# Substitutions in a nanobody directed at an AsnC family regulator

The target is an AsnC family transcriptional regulator from Kiloniellaceae: MDDIDKRIINALQRDGRLSYRALAAIVGLSTPAVSERVRRLEDLGIIQGYTVQIDRRKLGWSLTAFVRLICPQDHYQAVYRLARDQREILECHHVTGEDCFVIKLMARDVAHLEQVIERFHGIGRSISSLVLSTAQEDKPVSPV

The starting binder is a nanobody, numbered sequentially rather than by an antibody scheme: EVQLVESGGGLVQAGGSLRLSCVASGITVENAWLAWYRQPPGNERDWVATIVGPALLYADSVKGRFTVSRDNAKNTLYLQMNSLEPEDTATYYCWDLNAHIWGQGTLVTVSS

In silico complex, binder last:
């Protein structure tokens, strides 16, 4: 990973729709040279794909919450099934410490949010926190 | 042991007011995720209002008429109900989301 590769990664994280010509101008290379570098970064799995950022509130998802869940190991598959199958569950992390999972989820309104959280009731003991505001998310990642 | 005990229900004429109380033990209302739900006769429970931290959230059907508040010194959640209508007739429940505990409910009847 050289400085040009780092600049390519930074530029694409800010605008994934950049043409190879525009990206070449930004990093000071020819278009074929940038195309080769981007393809190599994709082949190495450093660039895993391209997506869009969405404002969930404009799609009707007005609330976000975090759920901390403690459950026995024989209930883990139920957690994985909920995370996979429920469109409201955005992230599900198996963590160290006394909690087993930290889950990020969304909902249309308070009644819906409380229903989504209640889906964990038979699986384990949970503590939920409503997100009041988000100061930062989806920050570009710089290489070490 | 967590307990929630509602009180303050009763019979009131349309246009009137009532204040419901939910006294908590085993939890601290200041940091709890607490809600009011109501169950009209023959119907399912409907969400009314929620208080969690500084957030106060209301169902559209009660906005401007109902106010939720808490008294941390008394460990009590309140629901002030103004401009009551017959469709507000229901058993009102206090609920703690994280403890998964319901109160036993208090009946509010609004006569025309």
């Amino acid at each position: 990973m050289d400085d040009i590769d780092k600049r390519i990664i930074n530029a694409l994280q800010r605008d994934g729709r950049l043409s190879y010509r525009a990206l070449a101008a930004i990093v000071g290379l020819s278009t074929p040279a940038v195309s080769e570098r981007v393809r190599r970064l994709e082949d190495l799995g450093i660039i895993q794909g391209y997506t869009v950022q969405i404002d969930r509130r404009k799609l009707g998802w007005s609330l976000t919450a975090f759920v901390r869940l403690i459950c026995p190991q024989d209930h883990y598959q139920a957690v994985y099934r909920l995370a996979r199958d429920q469109r409201e569950i955005l992230e599900c992390h198996h963590v160290t410490g006394e909690d087993c999972f930290v889950i990020k989820l969304m909902a249309r309104d308070v009644a819906h949010l409380e229903q989504v959280i209640e889906r964990f009731h038979g699986i384990g003991r949970s503590i939920s926190s409503l997100v009041l505001s988000t100061a930062q998310e989806d920050k570009p990642v710089s290489p070490v | 042991e967590v307990q929630l005990v509602e009180s303050g229900g009763g019979l009131v004429q349309a246009g009137g007011s009532l204040r419901l109380s939910c006294v908590a033990s085993g939890i601290t209302v200041e940091n709890a995720w607490l809600a009011w739900y109501r169950q009209p006769p023959g119907n399912e429970r409907d969400w009314v209002a929620t208080i969690v931290g500084p957030a106060l959230l209301y169902a559209d059907s009660v906005k401007g008429r109902f106010t939720v508040s808490r008294d941390n010194a008394k460990n009590t959640l309140y629901l002030q109900m103004n401009s009551l209508e017959p469709e507000d007739t229901a058993t009102y429940y206090c609920w703690d989301l994280n403890a998964h505990i319901w109160g036993q409910g208090t009946l509010v009847t609004v006569s025309s």

All structures and binding outcomes described here are computed predictions, and none has been measured.

Trial 1. Once Pro54 to Ala in CDR2 and Trp95 to Asn in CDR3 are introduced, the binder is predicted to bind more loosely than the starting design. Originally, Pro54 rests on Leu132 in a target loop, and Trp95 lies against Glu114 and Glu118 on a target helix. The variant yields no reliable pose, and the two effects cannot be separated. The starting design remains the current lead.

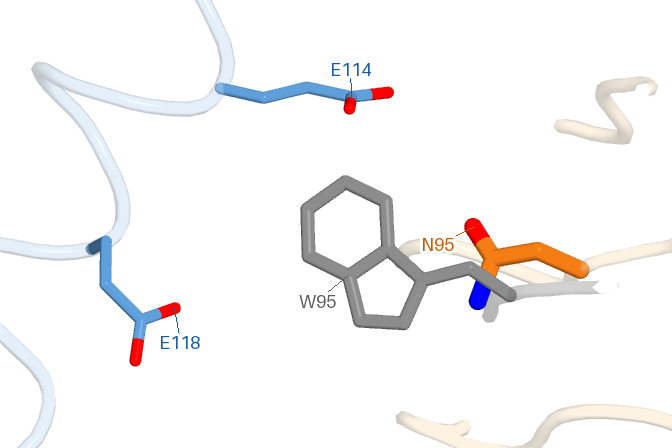
Trp95 to Asn beside target Glu114 and Glu118, with the old side chain gray, the new one orange and target residues blue. Throughout, dashed lines are the polar contacts of just the one model drawn; the description keeps to bonds found in a majority of the models.

Trial 2. Carrying Leu97 to Val in CDR3, the binder forms a stronger predicted interaction than the current lead and replaces it. Both side chains meet target Glu114 and Ile117. Elsewhere, binder Trp33 gains packing against Glu114 and His100 hydrogen-bonds to target Ser126, while binder Val52 leaves target Leu130. The shorter valine may let its neighbors settle closer to the helix.

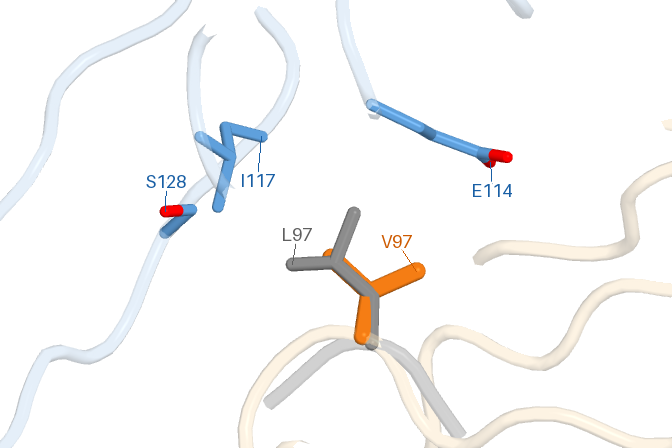
Leu97 to Val, with target Glu114, Ile117 and Ser128.

Trial 3. If the binder takes on Glu30 to Ser and Ala35 to Ser in CDR1, its engagement is expected to be enhanced. Position 30 makes no lasting target contact in either form. Ala35 only grazes target Glu114, whereas the serine hydroxyl donates a hydrogen bond to it. Binder Val52 regains target Leu130, although Trp95 loses its packing on the helix and His100 its bond to target Ser126. Both substitutions are carried forward.

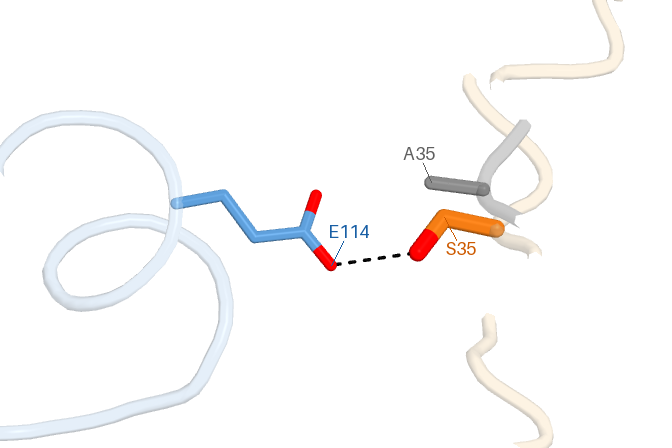
Ala35 to Ser, with target Glu114.

Trial 4. Once Ser35 to Ala is made, the binder is predicted to hold the target more loosely than the current lead. The hydrogen bond to target Glu114 disappears, and renewed packing of binder Trp95 against target Glu114 and Glu118 does not compensate. Because Ser30 stays in place, this reversal isolates the value of the hydroxyl at position 35, and the serine is kept.

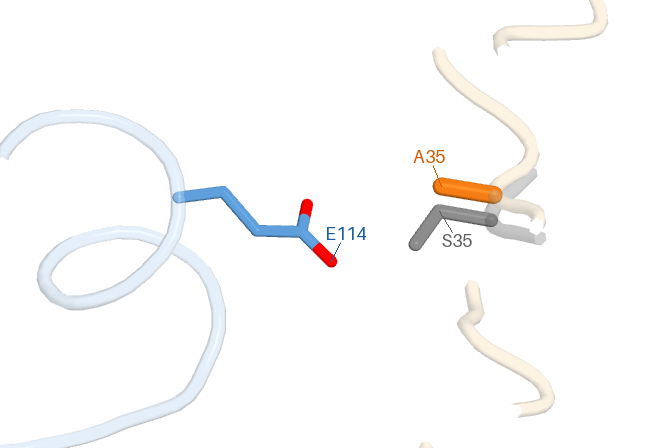
Ser35 to Ala, with target Glu114.

Trial 5. Carrying Ser35 to Gly, the binder forms a weaker modelled interaction than the current lead. Glycine has no side chain to offer target Glu114, and no other contact changes. Added backbone flexibility may contribute, but the missing hydrogen bond is the simplest explanation covering both glycine and alanine.

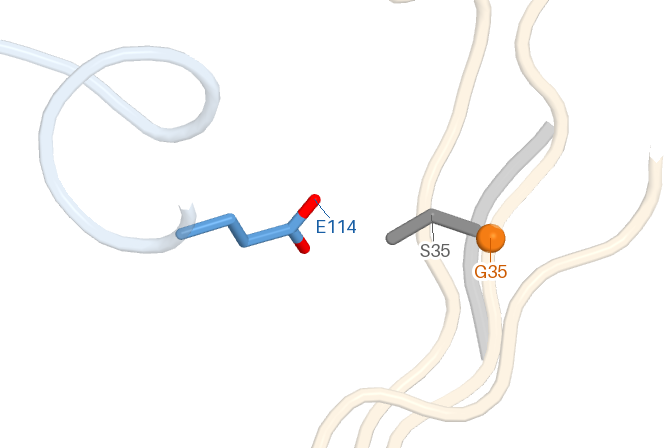
Ser35 to Gly, with target Glu114.

Trial 6. If the binder takes on Trp33 to Ser in CDR1, its predicted engagement is severely impaired. The indole spans Leu113 and Ile117 on the target helix and Ser128, Ser129 and Leu130 on a target strand, and the residue also hydrogen-bonds to target Glu114. Serine keeps none of this, and the pose shifts. Binder Tyr37 and Trp95 gain packing on the helix, but Ser35 and Tyr37 lose their bonds to Glu114, and Pro54 leaves target Leu132. Trp33 thus appears to position the surrounding interface.

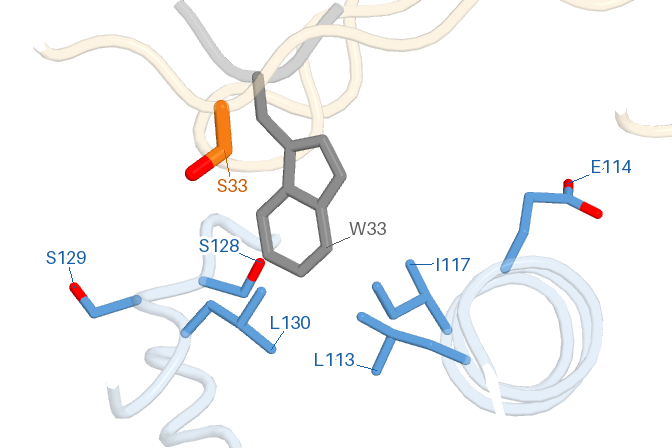
Trp33 to Ser, with target Leu113, Glu114, Ile117 and Ser128 through Leu130.

Trial 7. Once Ser35 to Pro in CDR1 and Asn98 to His in CDR3 are introduced, the binder is expected to bind far more loosely. In the current lead, Ser35 bonds to target Glu114, while Asn98 lies against target Ile127 and Ser128 and bonds to the latter's backbone. No dependable pose emerges for the variant. Proline removes the hydroxyl and may strain the backbone, and histidine may fit the strand poorly, but neither can be singled out.

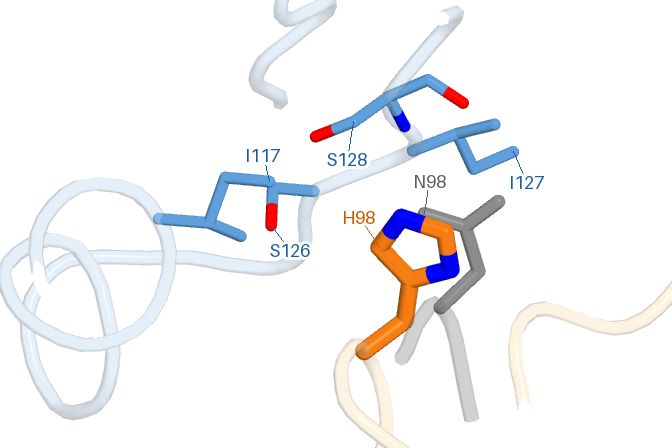
Asn98 to His, with target Ile117, Ser126, Ile127 and Ser128.

Trial 8. Carrying Ser35 to Tyr and Val97 to Ile, the binder forms a far weaker predicted interaction than the current lead. Both original residues contact target Glu114, and both replacements are larger, tyrosine greatly so. Crowding around the glutamate is plausible, though the variant cannot be placed with enough certainty to show it.

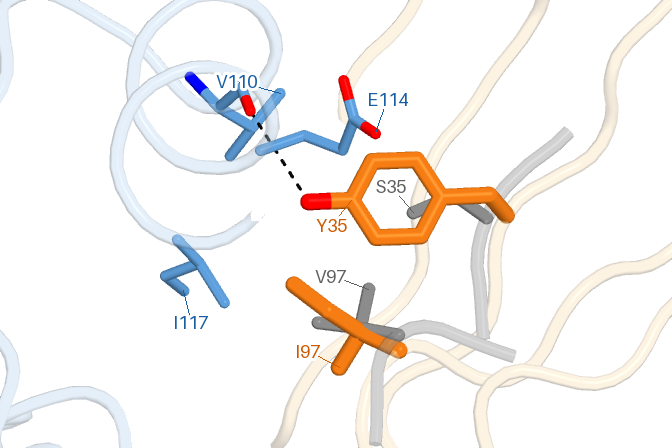
Ser35 to Tyr and Val97 to Ile, with target Val110, Glu114 and Ile117.

Trial 9. If the binder takes on Ala55 to Gly in CDR2, its engagement is predicted to be impaired. The alanine methyl only brushes target Leu130 and Leu132, and glycine makes no persistent contact. So small a change hardly explains the result; a more flexible loop may be costlier to order on binding.

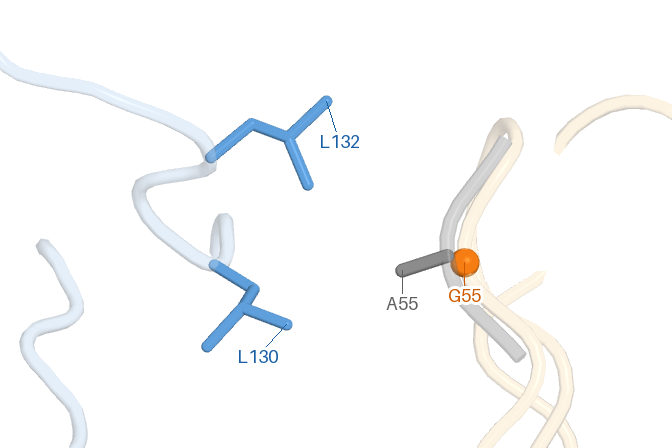
Ala55 to Gly, with target Leu130 and Leu132.

Trial 10. Once Trp33 to Leu is made, the binder is computed to bind more loosely than the current lead. Leucine touches only target Glu114, giving up the hydrogen bond and the reach across helix and strand. Binder Val97 and Asn98 pick up target Glu118 and Ser126, respectively, while framework Trp47 loses target Ala111. Hydrophobic character alone seems a poor substitute for the indole's breadth and donor group.

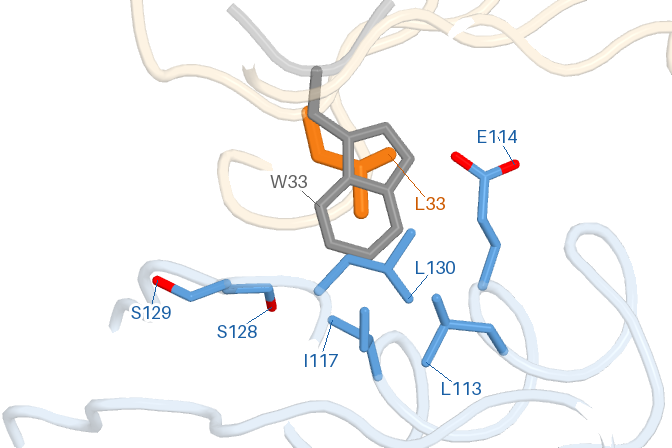
Trp33 to Leu, with target Leu113, Glu114, Ile117 and Ser128 through Leu130.

Trial 11. Carrying Asn98 to Met, the binder forms a weaker modelled interaction than the current lead. Methionine still lies against target Ile127 and Ser128, but the hydrogen bond to the Ser128 backbone is gone. With the other contacts unchanged, this suggests that the strand favors a polar partner for its main chain.

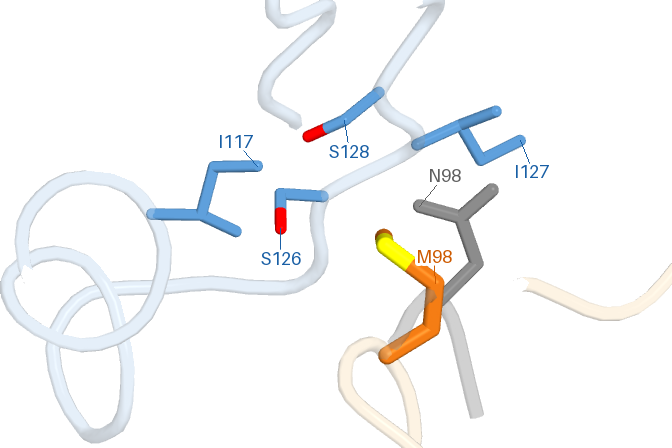
Asn98 to Met, with target Ile117, Ser126, Ile127 and Ser128.

Trial 12. If the binder takes on Val52 to Pro in CDR2, its engagement is expected to suffer. Proline preserves the contact with target Leu130, but binder Pro54 and Asn98 lose their packing against target Leu132 and Ser128, respectively. New contacts from Asn98 to target Ser126 and from Trp95 to target Glu118 do not offset this. The constrained proline backbone may reshape the loop and alter how the binder sits.

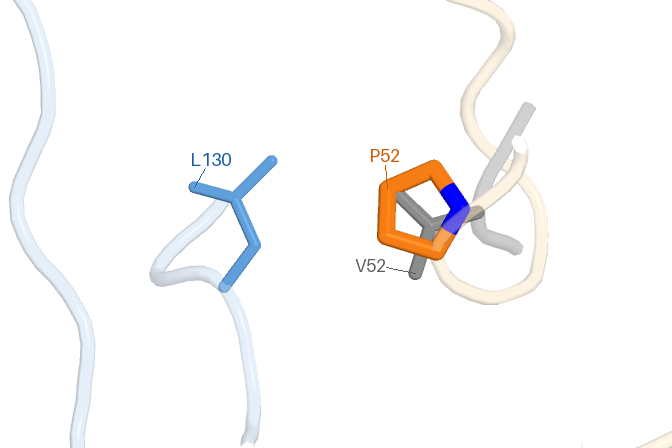
Val52 to Pro, with target Leu130.

Trial 13. Once Pro54 to Leu and Trp95 to Val are introduced, the binder is predicted to bind more loosely. In the current lead, Pro54 meets target Leu132, while Trp95 only skims target Glu114 and Glu118. Neither replacement keeps a stable contact, although binder Tyr37 gains packing against Glu114. The proline's shape or the tryptophan's bulk may matter, but the paired change cannot distinguish them.

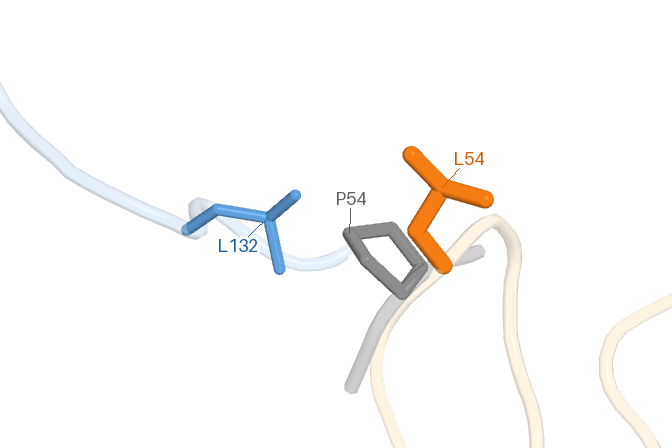
Pro54 to Leu, with target Leu132.

Trial 14. Carrying Leu57 to Phe in CDR2, the binder forms a stronger predicted interaction than the current lead. Leucine reaches only target Val110. Phenylalanine retains that contact and adds target Leu63 and Leu130, both in strands, with no losses elsewhere. The broad ring probably buries more of this nonpolar patch, and the variant becomes the current lead.

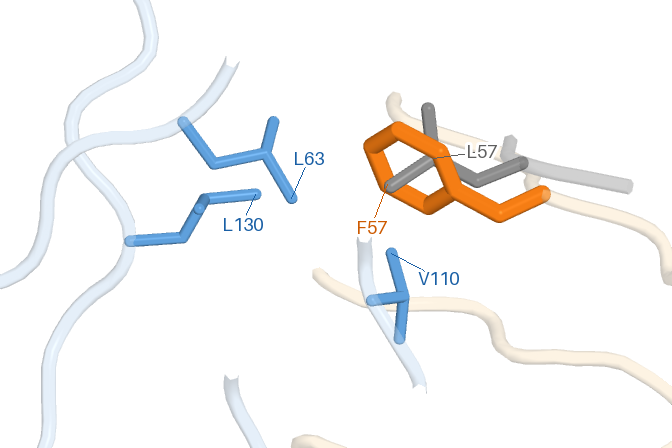
Leu57 to Phe, with target Leu63, Val110 and Leu130.

Trial 15. If the binder takes on Trp33 to Thr and Val97 to Lys, its engagement is expected to be greatly impaired. No trustworthy pose results, so explanations remain tentative. Threonine is probably too small to bridge helix and strand as Trp33 does. Lysine might pair with target Glu114, but it also puts a long, charged chain where valine meets nonpolar target Ile117.

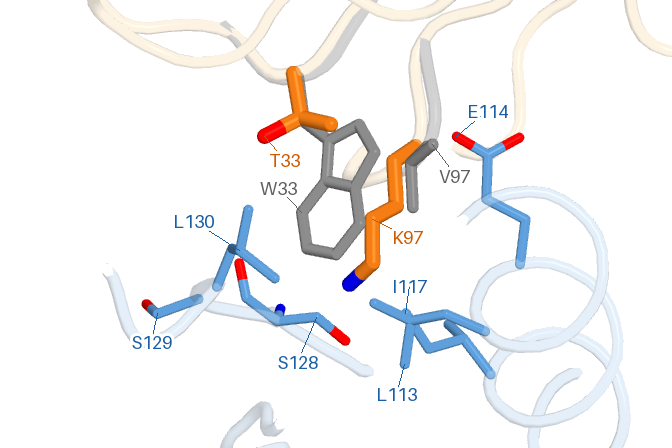
Trp33 to Thr and Val97 to Lys laid onto the earlier design's pose, with target Leu113, Glu114, Ile117 and Ser128 through Leu130.

Trial 16. Once Val52 to Ala and Pro54 to Gly are made, the binder is computed to bind more loosely than the current lead. Valine's packing against target Leu130 dwindles to glancing contact with Leu130 and Leu132, and glycine loses proline's hold on Leu132. Together the substitutions remove nonpolar surface from CDR2 and may also slacken the loop.

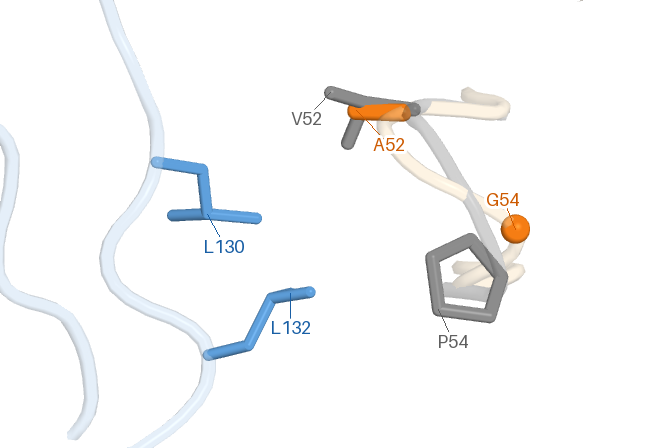
Val52 to Ala and Pro54 to Gly, with target Leu130 and Leu132.

Trial 17. Carrying Phe57 to Asn, the binder forms a far weaker predicted interaction than the current lead. Asparagine keeps target Val110 but loses Leu63 and Leu130. Its small amide covers less surface and probably pays to shed water beside side chains that offer no hydrogen bonds in return.

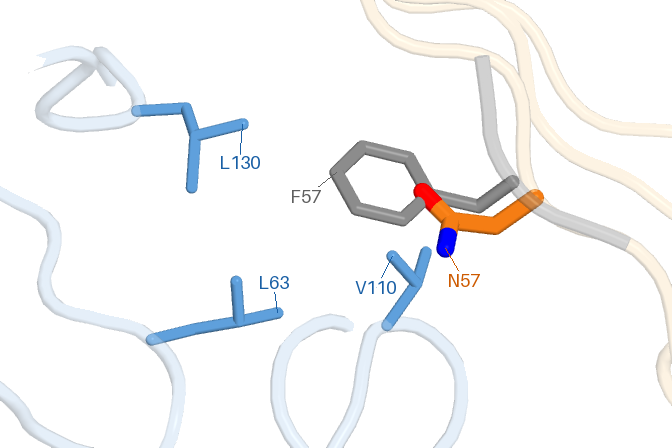
Phe57 to Asn, with target Leu63, Val110 and Leu130.

Trial 18. If the binder takes on Phe57 to Arg, its modelled engagement is severely impaired. Despite its length, arginine also retains only target Val110, and the patch offers no counterpart for its charge. Alongside leucine and asparagine, this suggests that the position needs both breadth and nonpolar character. Phe57 stays.

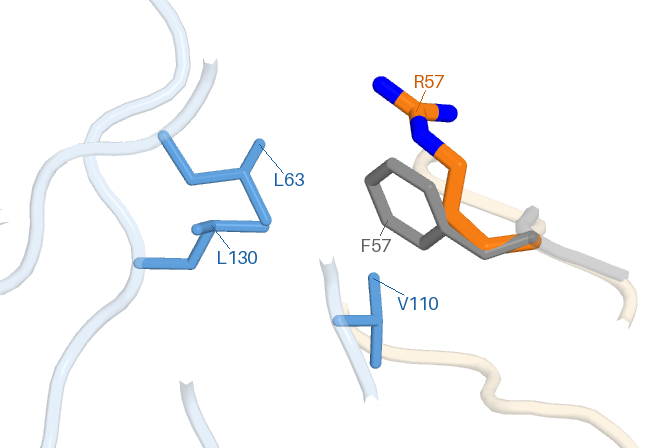
Phe57 to Arg, with target Leu63, Val110 and Leu130.

The best design is that of trial 14, combining Glu30 to Ser, Ala35 to Ser, Leu57 to Phe and Leu97 to Val. Its interface is modelled with confidence, and its predicted binding is far better than that of the starting design.

Its sequence is: EVQLVESGGGLVQAGGSLRLSCVASGITVSNAWLSWYRQPPGNERDWVATIVGPALFYADSVKGRFTVSRDNAKNTLYLQMNSLEPEDTATYYCWDVNAHIWGQGTLVTVSS

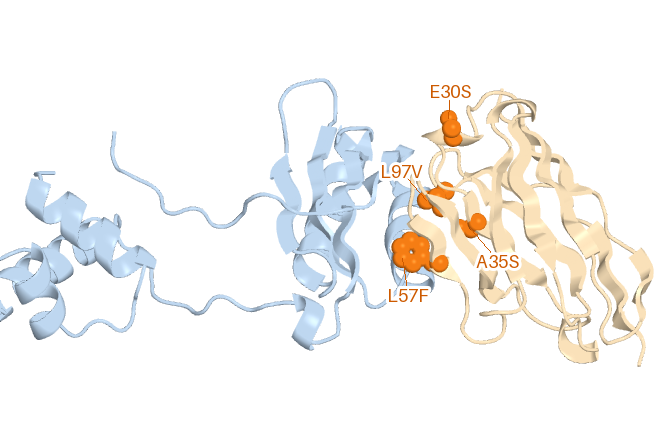
The final complex, with the target pale blue, the binder pale orange and side chains that differ from the start as orange spheres.

The predictions favor a binder that surrounds target Glu114 with hydrogen-bond donors and covers the nonpolar surface nearby. Binder Trp33, Ser35, Tyr37 and Thr50 supply the donors, with position 33 best served by an indole bridging helix and strand, and position 35 by a small hydroxyl side chain. Phenylalanine at 57 suits the target patch of Leu63, Val110 and Leu130. A compact valine at 97 suits target Glu114 and Ile117, and asparagine at 98 bonds to the backbone of target Ser128. Binder Val52 and Pro54 cover target Leu130 and Leu132.

Binder Trp47 adds contact with target Val110 and Ala111, and His100 bonds to target Glu118 and His121, though these two, like Tyr37 and Thr50, are never varied. Binder Trp95 lies against Glu114 but is never changed alone, and Ser30 has no demonstrated role. The predictions disfavor shrinking Trp33, removing the hydrogen bonds at 35 or 98, placing polar or charged groups at 57, and introducing proline at 52 or glycine at 55. Paired substitutions also caution against adding bulk around target Glu114 or trimming the nonpolar face of CDR2.